# Binder design notes: a helical minibinder against an anti-anti-sigma factor

The target was an anti-anti-sigma factor from *Pigmentiphaga litoralis*; the sequence used may be only one domain of it. Proteins of this family help bacteria control transcription by binding anti-sigma factors.

Target sequence: MTRAAGDAERIQIVGDLTLANAIDWVARLQHAMHRVNVLTVDLSGITCIDAAGIQVLAVARREATARGRSLIFDAHSPAVLEAFRLLGVDPQLQGAVFARVRRDAG

The binder was a 78-residue minibinder built mostly from helices.

Starting binder sequence: SRRREELIERIEEAVEEDEESRDEFREYKERAERRLEGLSREEAEREAERLAEEYERRRPGSLGSWMFWLWLFVVYHL

Modelled complex:
Amino acid sequence: MTRAAGDAERIQIVGDLTLANAIDWVARLQHAMHRVNVLTVDLSGITCIDAAGIQVLAVARREATARGRSLIFDAHSPAVLEAFRLLGVDPQLQGAVFARVRRDAG
Amino acid sequence: SRRREELIERIEEAVEEDEESRDEFREYKERAERRLEGLSREEAEREAERLAEEYERRRPGSLGSWMFWLWLFVVYHL
């Protein structure tokens, strides 16, 4: 049985995923999520990521869960792996990501 | 802080350009400013998540809902 919406799409993020371009990626991922039933976000080209960038990915995860869509984060770059390890977040960003950004700096 | 303020302005501008999202986003922004004031960081975080969930439920998948998540993070986590 074939779904009425598009089947699948892969989007690669290349370069920075940070405060400076977070808005553009929110809009692009939101649009892609409405186009297809299965979305893979390739993280292999990310050279720098900060907490805002992680929130972009987290909102996509939250939306996919809420709407029953399939979302896969794939090919995590070294920058992404390090950021995820430091924040203690799941590679697929399930759970409450706001709490994970907390630092024990004060 | 200047980078943070610039992103806040850009988020608000992007939502204002989207006729479907602008009114709801403004309402939820005002709710957040009222309900999160004076809370501890942990309490504000939980309340912010609750507000974002309310917005998503009311407008599933909307640009405004996604932007509201980002806006909350920028305003209350930096």
């Amino acid at each position: 049985m074939t779904r009425a919406a598009g089947d699948a799409e892969r989007i690669q993020i290349v370069g920075d995923l940070t405060l400076a371009n977070a808005i553009d990626w929110v809009a692009r991922l939101q649009h892609a999520m409405h186009r297809v039933n299965v979305l893979t976000v390739d993280l292999s080209g990310i050279t720098c990521i900060d907490a805002a960038g992680i929130q972009v990915l987290a909102v996509a995860r939250r939306e996919a869960t809420a709407r029953g869509r399939s979302l896969i984060f794939d090919a995590h770059s070294p920058a992404v792996l390090e950021a995820f390890r430091l924040l203690g977040v799941d590679p697929q960003l399930q759970g409450a990501v706001f709490a994970r950004v907390r630092r024990d700096a004060g | 802080s200047r980078r943070r303020e610039e992103l806040i302005e850009r988020i608000e501008e992007a939502v204002e350009e989207d006729e479907e999202s602008r009114d709801e986003f403004r309402e939820y922004k005002e709710r957040a400013e009222r309900r999160l004031e004076g809370l501890s960081r942990e309490e504000a975080e939980r309340e912010a998540e609750r507000l974002a969930e309310e917005y998503e439920r009311r407008r599933p998948g909307s640009l405004g809902s996604w932007m509201f998540w980002l806006w909350l993070f920028v305003v209350y986590h930096l």

The target's site was formed by two helices and two loops. One helix offered Ala22, Ile23, Val26, Ala27, Leu29, Gln30 and Met33. The other ran from Ala51 through Gln55, Val56 and Val59 to Arg62, Glu63 and beyond. Leu19 and Ala20 lay in one loop, and Phe98, Ala99 and Arg100 in the other. The surface was therefore largely nonpolar, with charged residues around it.

The binder met this site with three helices. Helix 4 supplied most of the nonpolar contacts, through Leu63, Trp66, Met67, Trp69, Leu70 and Phe73. Helix 1 approached target Leu19 and Ile23, and helix 3 ran past Phe98 and Arg62.

Both the structures and the binding comparisons below came from computer prediction; nothing was measured in the lab. Each mutant was compared with the parent, meaning the best design up to that point.

## E45Y

The mutation replaced Glu45, in helix 3 of the binder, with tyrosine. The E45Y mutant's predicted binding to the target fell short of the parent's. In the parent, which was the starting design, Glu45 lay against target Ala99. The model could not place the mutant reliably, so its contacts cannot be read. One possible reason is the swap of a small negative side chain for a bulky, uncharged aromatic one. The parent was kept.

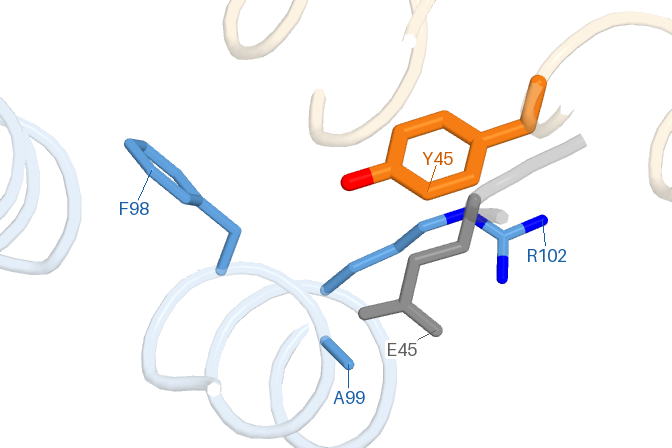
Close-up of E45Y with target residues Phe98, Ala99 and Arg102; the old side chain is gray, the new one orange and the target's residues blue. These views use one predicted model apiece and draw its polar contacts as dashes; the text follows the consensus of the predictions, so the two can differ.

## L7F

In helix 1, the mutation exchanged Leu7 for phenylalanine. For the L7F mutant, the predicted binding affinity held about steady. Leu7 had rested on target Leu19 and Ile23; Phe7 kept both and added Ala22. Other contacts shifted too: binder Leu70 reached Gln55 and Val56, while Arg10, Glu45 and Glu49 each lost a contact. The local gain may have been offset by these losses. The starting design remained the parent.

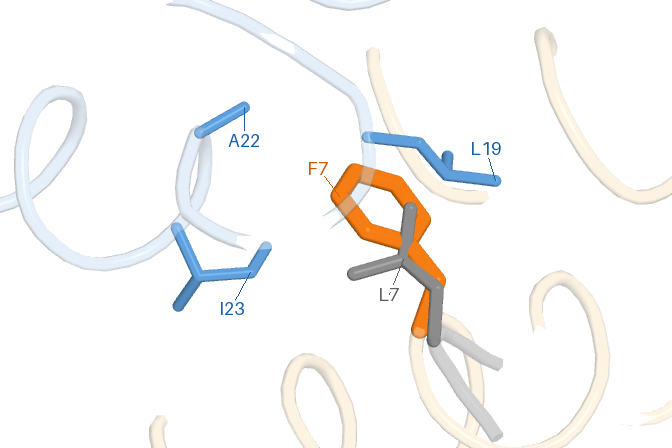
Close-up of L7F with target residues Leu19, Ala22 and Ile23.

## L70F

Here the mutation turned Leu70, in helix 4, into phenylalanine. L70F, binder against the target: a large predicted improvement on the parent. Leu70 had touched target Ala22 and Ile23. Phe70 kept those and also covered Val26, Ala52, Gln55 and Val56, so it spanned both target helices. The larger aromatic side chain probably suited this mostly nonpolar surface by covering more of it. Elsewhere, Ser65 gained a hydrogen bond to target Glu63, while the backbone of Gly61 lost one to the same residue. L70F was carried forward as the new parent.

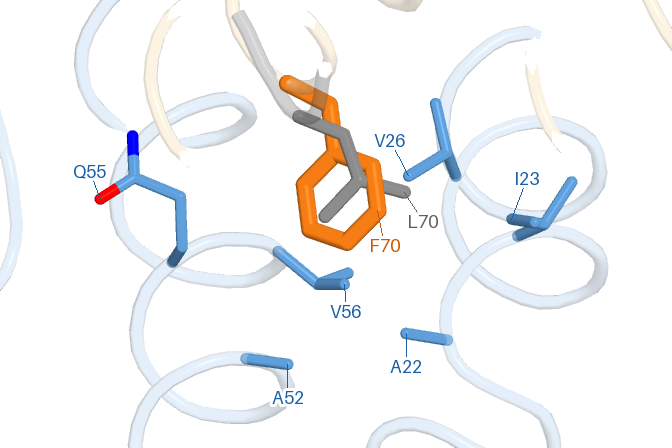
Close-up of L70F with target residues Ala22, Ile23, Val26, Ala52, Gln55 and Val56.

## A52V

The binder's own Ala52, in helix 3, became valine. The A52V mutant's predicted binding to the target was weaker than the parent's. Neither Ala52 nor Val52 made a lasting contact with the target. Binder Ala48 did gain a contact with target Phe98, and binder Arg41 came near target Arg100, a pairing of like charges. These changes do not clearly explain the decline. The L70F design stayed the parent.

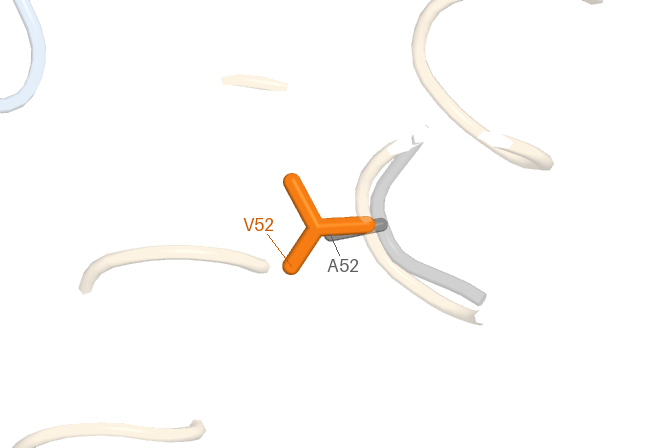
Close-up of A52V, with no target residue close enough to be drawn.

## F73L

This mutation replaced Phe73, in helix 4, with leucine. For the F73L mutant, the predicted binding affinity declined sharply. Phe73 had covered target Ala51, Ala52, Gln55 and Phe98, whereas Leu73 kept only Gln55 and Phe98. Phe70 also lost its contact with Ala52, and His77 its contact with Phe98. The smaller, non-aromatic side chain probably left part of this nonpolar patch uncovered. Phe73 was retained.

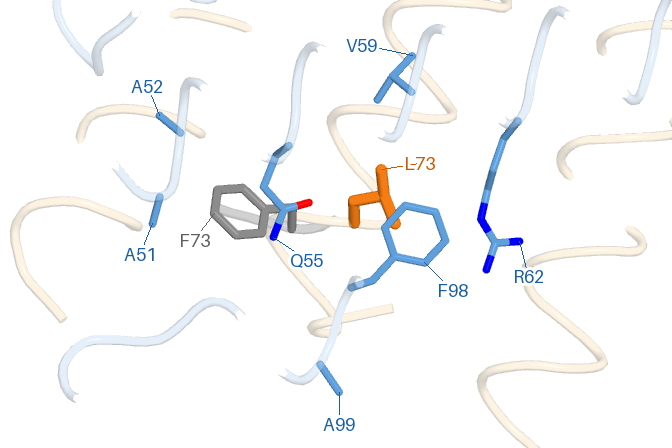
Close-up of F73L with target residues Ala51, Ala52, Gln55, Val59, Arg62, Phe98 and Ala99.

## L63K

At the start of helix 4, the mutation put lysine in place of Leu63. L63K, binder against the target: a large predicted step back from the parent. Leu63 had sat against target Ala27, but Lys63 made only a marginal contact with Gln30. Trp69 also lost its contact with Phe98. A charged side chain is likely a poor substitute for a nonpolar one beside alanine. The parent did not change.

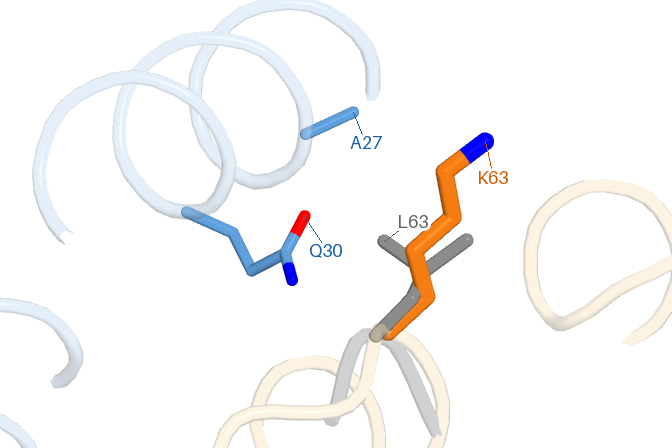
Close-up of L63K with target residues Ala27 and Gln30.

## E45K

Position 45 in helix 3 was tested again, this time with lysine for Glu45. The E45K mutant's predicted binding to the target was poorer than the parent's. Glu45 had only grazed target Phe98 in this parent, and Lys45 made no lasting contact at all. His77 lost its contact with Phe98 as well. Target Arg100 lies nearby, so reversing the charge from negative to positive may have been unfavorable. Glu45 was kept.

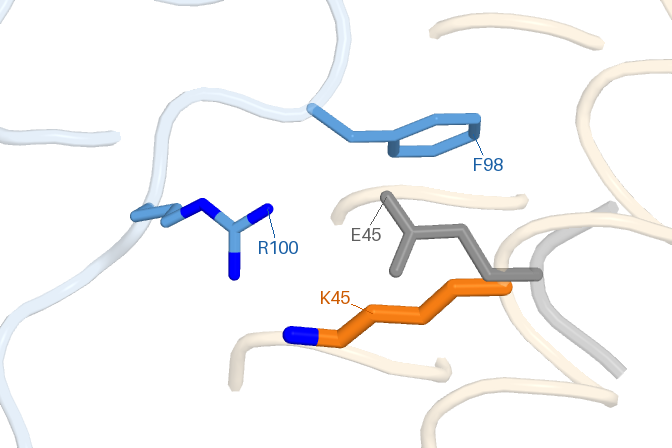
Close-up of E45K with target residues Phe98 and Arg100.

## R3L

Near the beginning of helix 1, the mutation changed Arg3 to leucine. For the R3L mutant, the predicted binding affinity dropped by a large margin. Yet Leu3 settled against target Leu19, which Arg3 had scarcely reached. Arg10 lost its contact with Ile23, but the same loss accompanied L7F without a clear change in predicted binding. The contacts therefore leave this result unexplained. The parent stood.

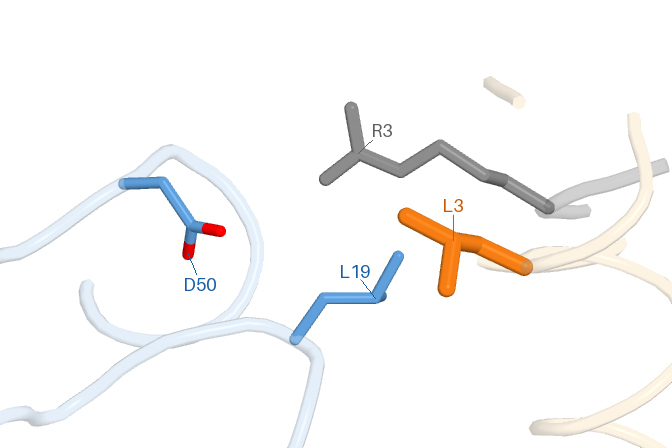
Close-up of R3L with target residues Leu19 and Asp50.

## W66L

The mutation replaced Trp66, in helix 4, with leucine. W66L, binder against the target: a large predicted loss relative to the parent. Trp66 had one of the broadest footprints in the interface, touching target Val26, Leu29, Gln30, Met33, Val59, Ala60 and Glu63. The mutant's placement was too uncertain to list new contacts. Leucine is much smaller than tryptophan, so it probably could not cover the same area. Trp66 remained in the parent.

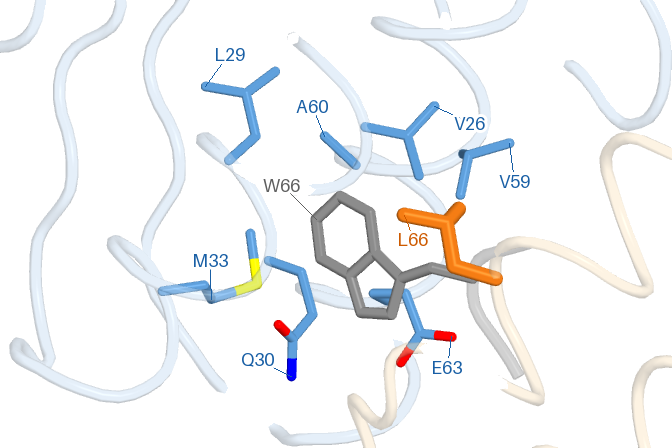
Close-up of W66L, laid onto the earlier design's pose, with target residues Val26, Leu29, Gln30, Met33, Val59, Ala60 and Glu63.

## R10W

In helix 1, Arg10 was exchanged for tryptophan. The R10W mutant's predicted binding to the target was far weaker than the parent's. Arg10 had rested on target Ile23, and in the starting design its side chain had also hydrogen-bonded to the backbone of Ala20. The model gave no dependable position for the mutant. Loss of the positive charge, the added bulk, or both may have contributed. The parent was unchanged.

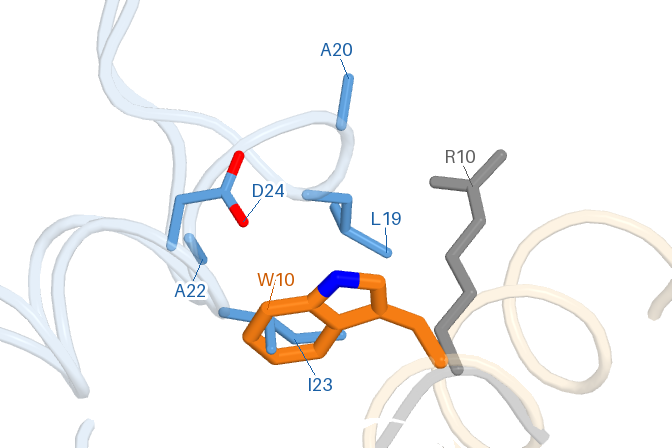
Close-up of R10W, laid onto the earlier design's pose, with target residues Leu19, Ala20, Ala22, Ile23 and Asp24.

## P60T

Pro60, in the loop before helix 4, became threonine. For the P60T mutant, the predicted binding affinity fell greatly. Pro60 had made only slight contact with target His34 and Arg67, while Thr60 sat more firmly against Arg67. At the same time, Ser65 lost its hydrogen bond to target Glu63. That loss may have played a part, but the contacts do not fully account for so large a drop. Pro60 was kept.

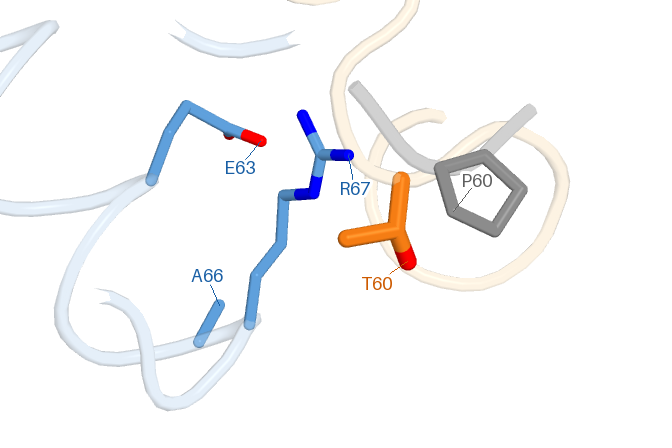
Close-up of P60T with target residues Glu63, Ala66 and Arg67.

## H77F

Near the end of helix 4, the mutation replaced His77 with phenylalanine. H77F, binder against the target: a clear predicted improvement on the parent. Both side chains contacted target Phe98. Phenylalanine is less polar than histidine, which probably made it a better partner for that aromatic residue. Ala48 also gained a contact with Phe98, while Arg41 came close to target Arg100, again with like charges. H77F joined L70F in the new parent.

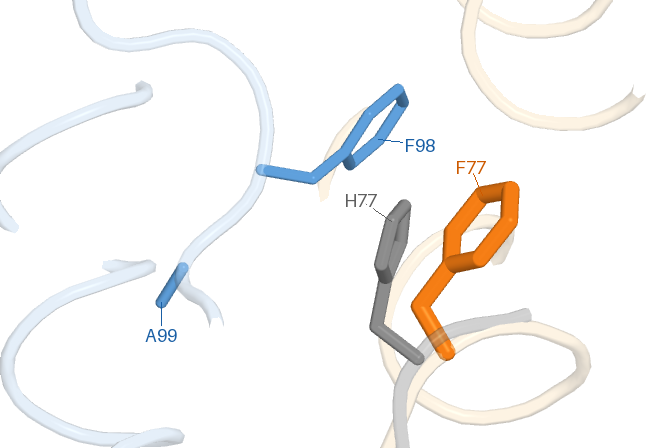
Close-up of H77F with target residues Phe98 and Ala99.

## L7Q

Leu7 in helix 1 was changed once more, now to glutamine. The L7Q mutant's predicted binding to the target roughly matched the parent's. Gln7 kept the contacts with target Leu19 and Ile23, despite being polar. Phe70 also touched Ile23, and Leu78 touched Leu19. Keeping those contacts may explain why the change mattered so little. The L70F/H77F design remained the parent.

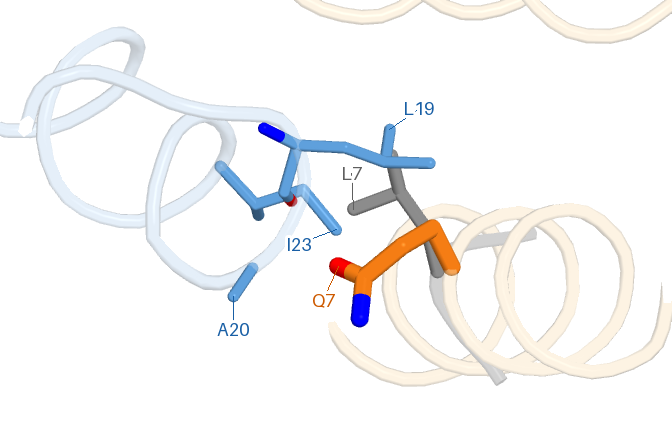
Close-up of L7Q with target residues Leu19, Ala20 and Ile23.

## A48F

The mutation put phenylalanine in place of Ala48 in helix 3. For the A48F mutant, the predicted binding affinity worsened greatly. Ala48 and Phe48 both contacted target Phe98. However, Glu49 lost its contact with Val97, and Leu72 its contact with Phe98. The much larger side chain probably disturbed its neighbors in a space that had suited alanine. Ala48 was retained.

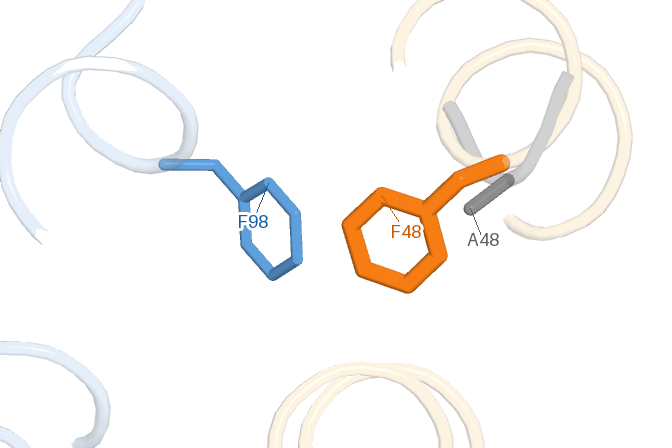
Close-up of A48F with target residue Phe98.

## R41W

Arg41, in helix 3, was replaced by tryptophan. R41W, binder against the target: a large predicted decline from the parent. The mutation removed a positive charge near target Arg100, but Trp41 made only a faint contact with Val101. Glu53 lost its salt bridge with Arg62, Glu45 its contact with Phe98, and Phe73 its contact with Ala99. Glu49 gained a contact with Phe98. The bulk of tryptophan may have upset the surrounding contacts. The parent stayed in place.

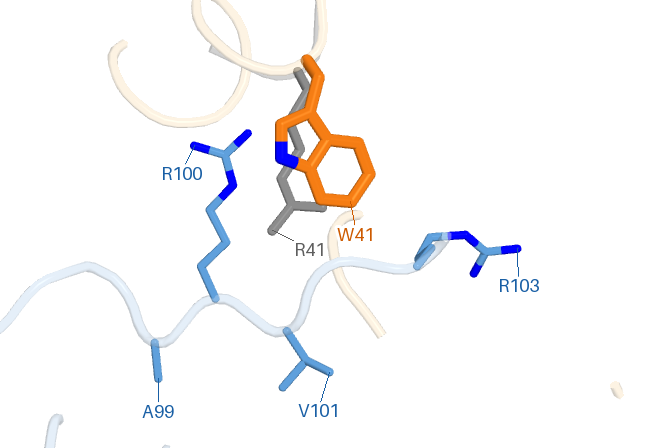
Close-up of R41W with target residues Ala99, Arg100, Val101 and Arg103.

## I11L

In helix 1, the mutation swapped Ile11 for leucine. The I11L mutant's predicted binding to the target was about level with the parent's. Both side chains rested on target Ile23, and Trp66 gained a hydrogen bond to Glu63. Isoleucine and leucine are nonpolar and equal in size, which fits the small effect. The parent was kept.

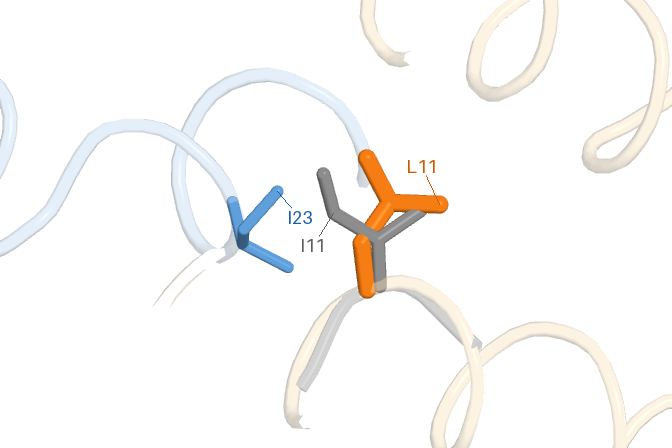
Close-up of I11L with target residue Ile23.

## R10V

Arg10 in helix 1 was revisited, with valine as the replacement. For the R10V mutant, the predicted binding affinity was much reduced. In this parent, Arg10 contacted target Ile23, hydrogen-bonded to the backbone of Ala20 and formed a salt bridge with Asp24. Val10 kept only the contact with Ile23. Leu78 gained contacts with Leu19 and Arg103, but these did not make up the difference. Losing the charged and polar interactions probably mattered most. Arg10 stayed.

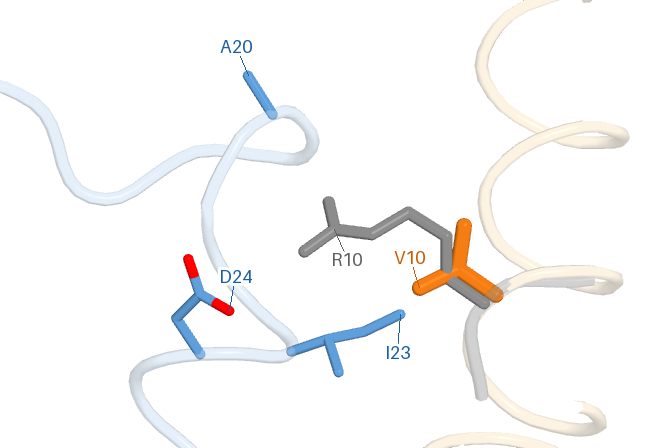
Close-up of R10V with target residues Ala20, Ile23 and Asp24.

## R41H

The last mutation returned to position 41 in helix 3, replacing Arg41 with histidine. R41H, binder against the target: essentially no predicted change from the parent. Arg41 had faced target Arg100 with a like charge; His41 instead lay against Arg100 and hydrogen-bonded to it. Any benefit from the new contact was evidently too small to show in the prediction. The parent was not replaced.

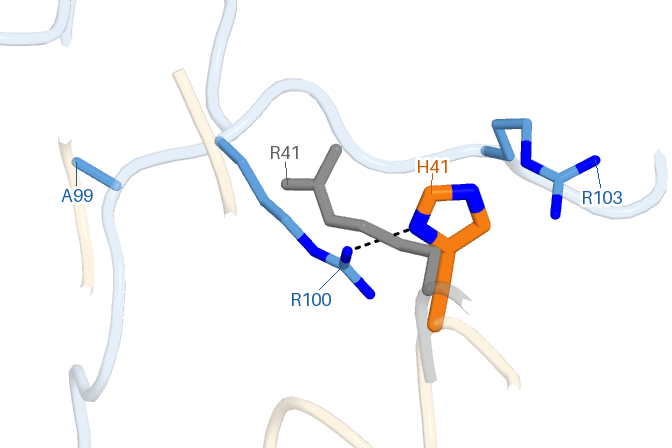
Close-up of R41H with target residues Ala99, Arg100 and Arg103.

## The best design

The best design overall was the L70F/H77F parent, with predicted binding far better than that of the starting design.

Final binder sequence: SRRREELIERIEEAVEEDEESRDEFREYKERAERRLEGLSREEAEREAERLAEEYERRRPGSLGSWMFWFWLFVVYFL

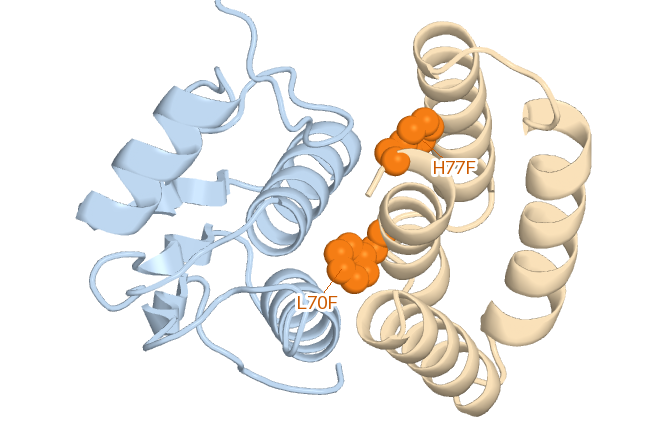
The whole final complex, with the target pale blue, the binder pale orange, and the side chains that differ from the start shown as orange spheres.

## What this target wants from a binder

The predictions favor a broad, nonpolar, aromatic-rich face on helix 4. Phenylalanine was preferred to leucine at positions 70 and 73, where it covered the surface between the two target helices. Tryptophan was strongly preferred to leucine at position 66. Phenylalanine was also favored over histidine at position 77, against target Phe98. Position 63 appears to need a nonpolar side chain, since lysine was costly there.

Around that face, charge matters. Arg10 should be kept: neither tryptophan nor valine replaced it, probably in part because of its links to target Ala20 and Asp24. Glu45 was preferred to both tyrosine and lysine. In the final model it formed a salt bridge with Arg100, and Glu49 and Glu53 paired with Arg62, although those last two positions were never mutated.

Extra bulk should be added with care on helix 3. Phenylalanine at position 48 and tryptophan at position 41 were both predicted to be harmful, as, less severely, was valine at position 52. Position 41 did accept histidine.

Some positions were forgiving. Position 7 tolerated phenylalanine or glutamine, and position 11 tolerated leucine, so they offer room for change but little sign of gain. Arg3 and Pro60 are best left alone, though the contacts do not fully show why. The general lesson is to judge a mutation by the whole interface: a new contact at one residue did not guarantee better predicted binding.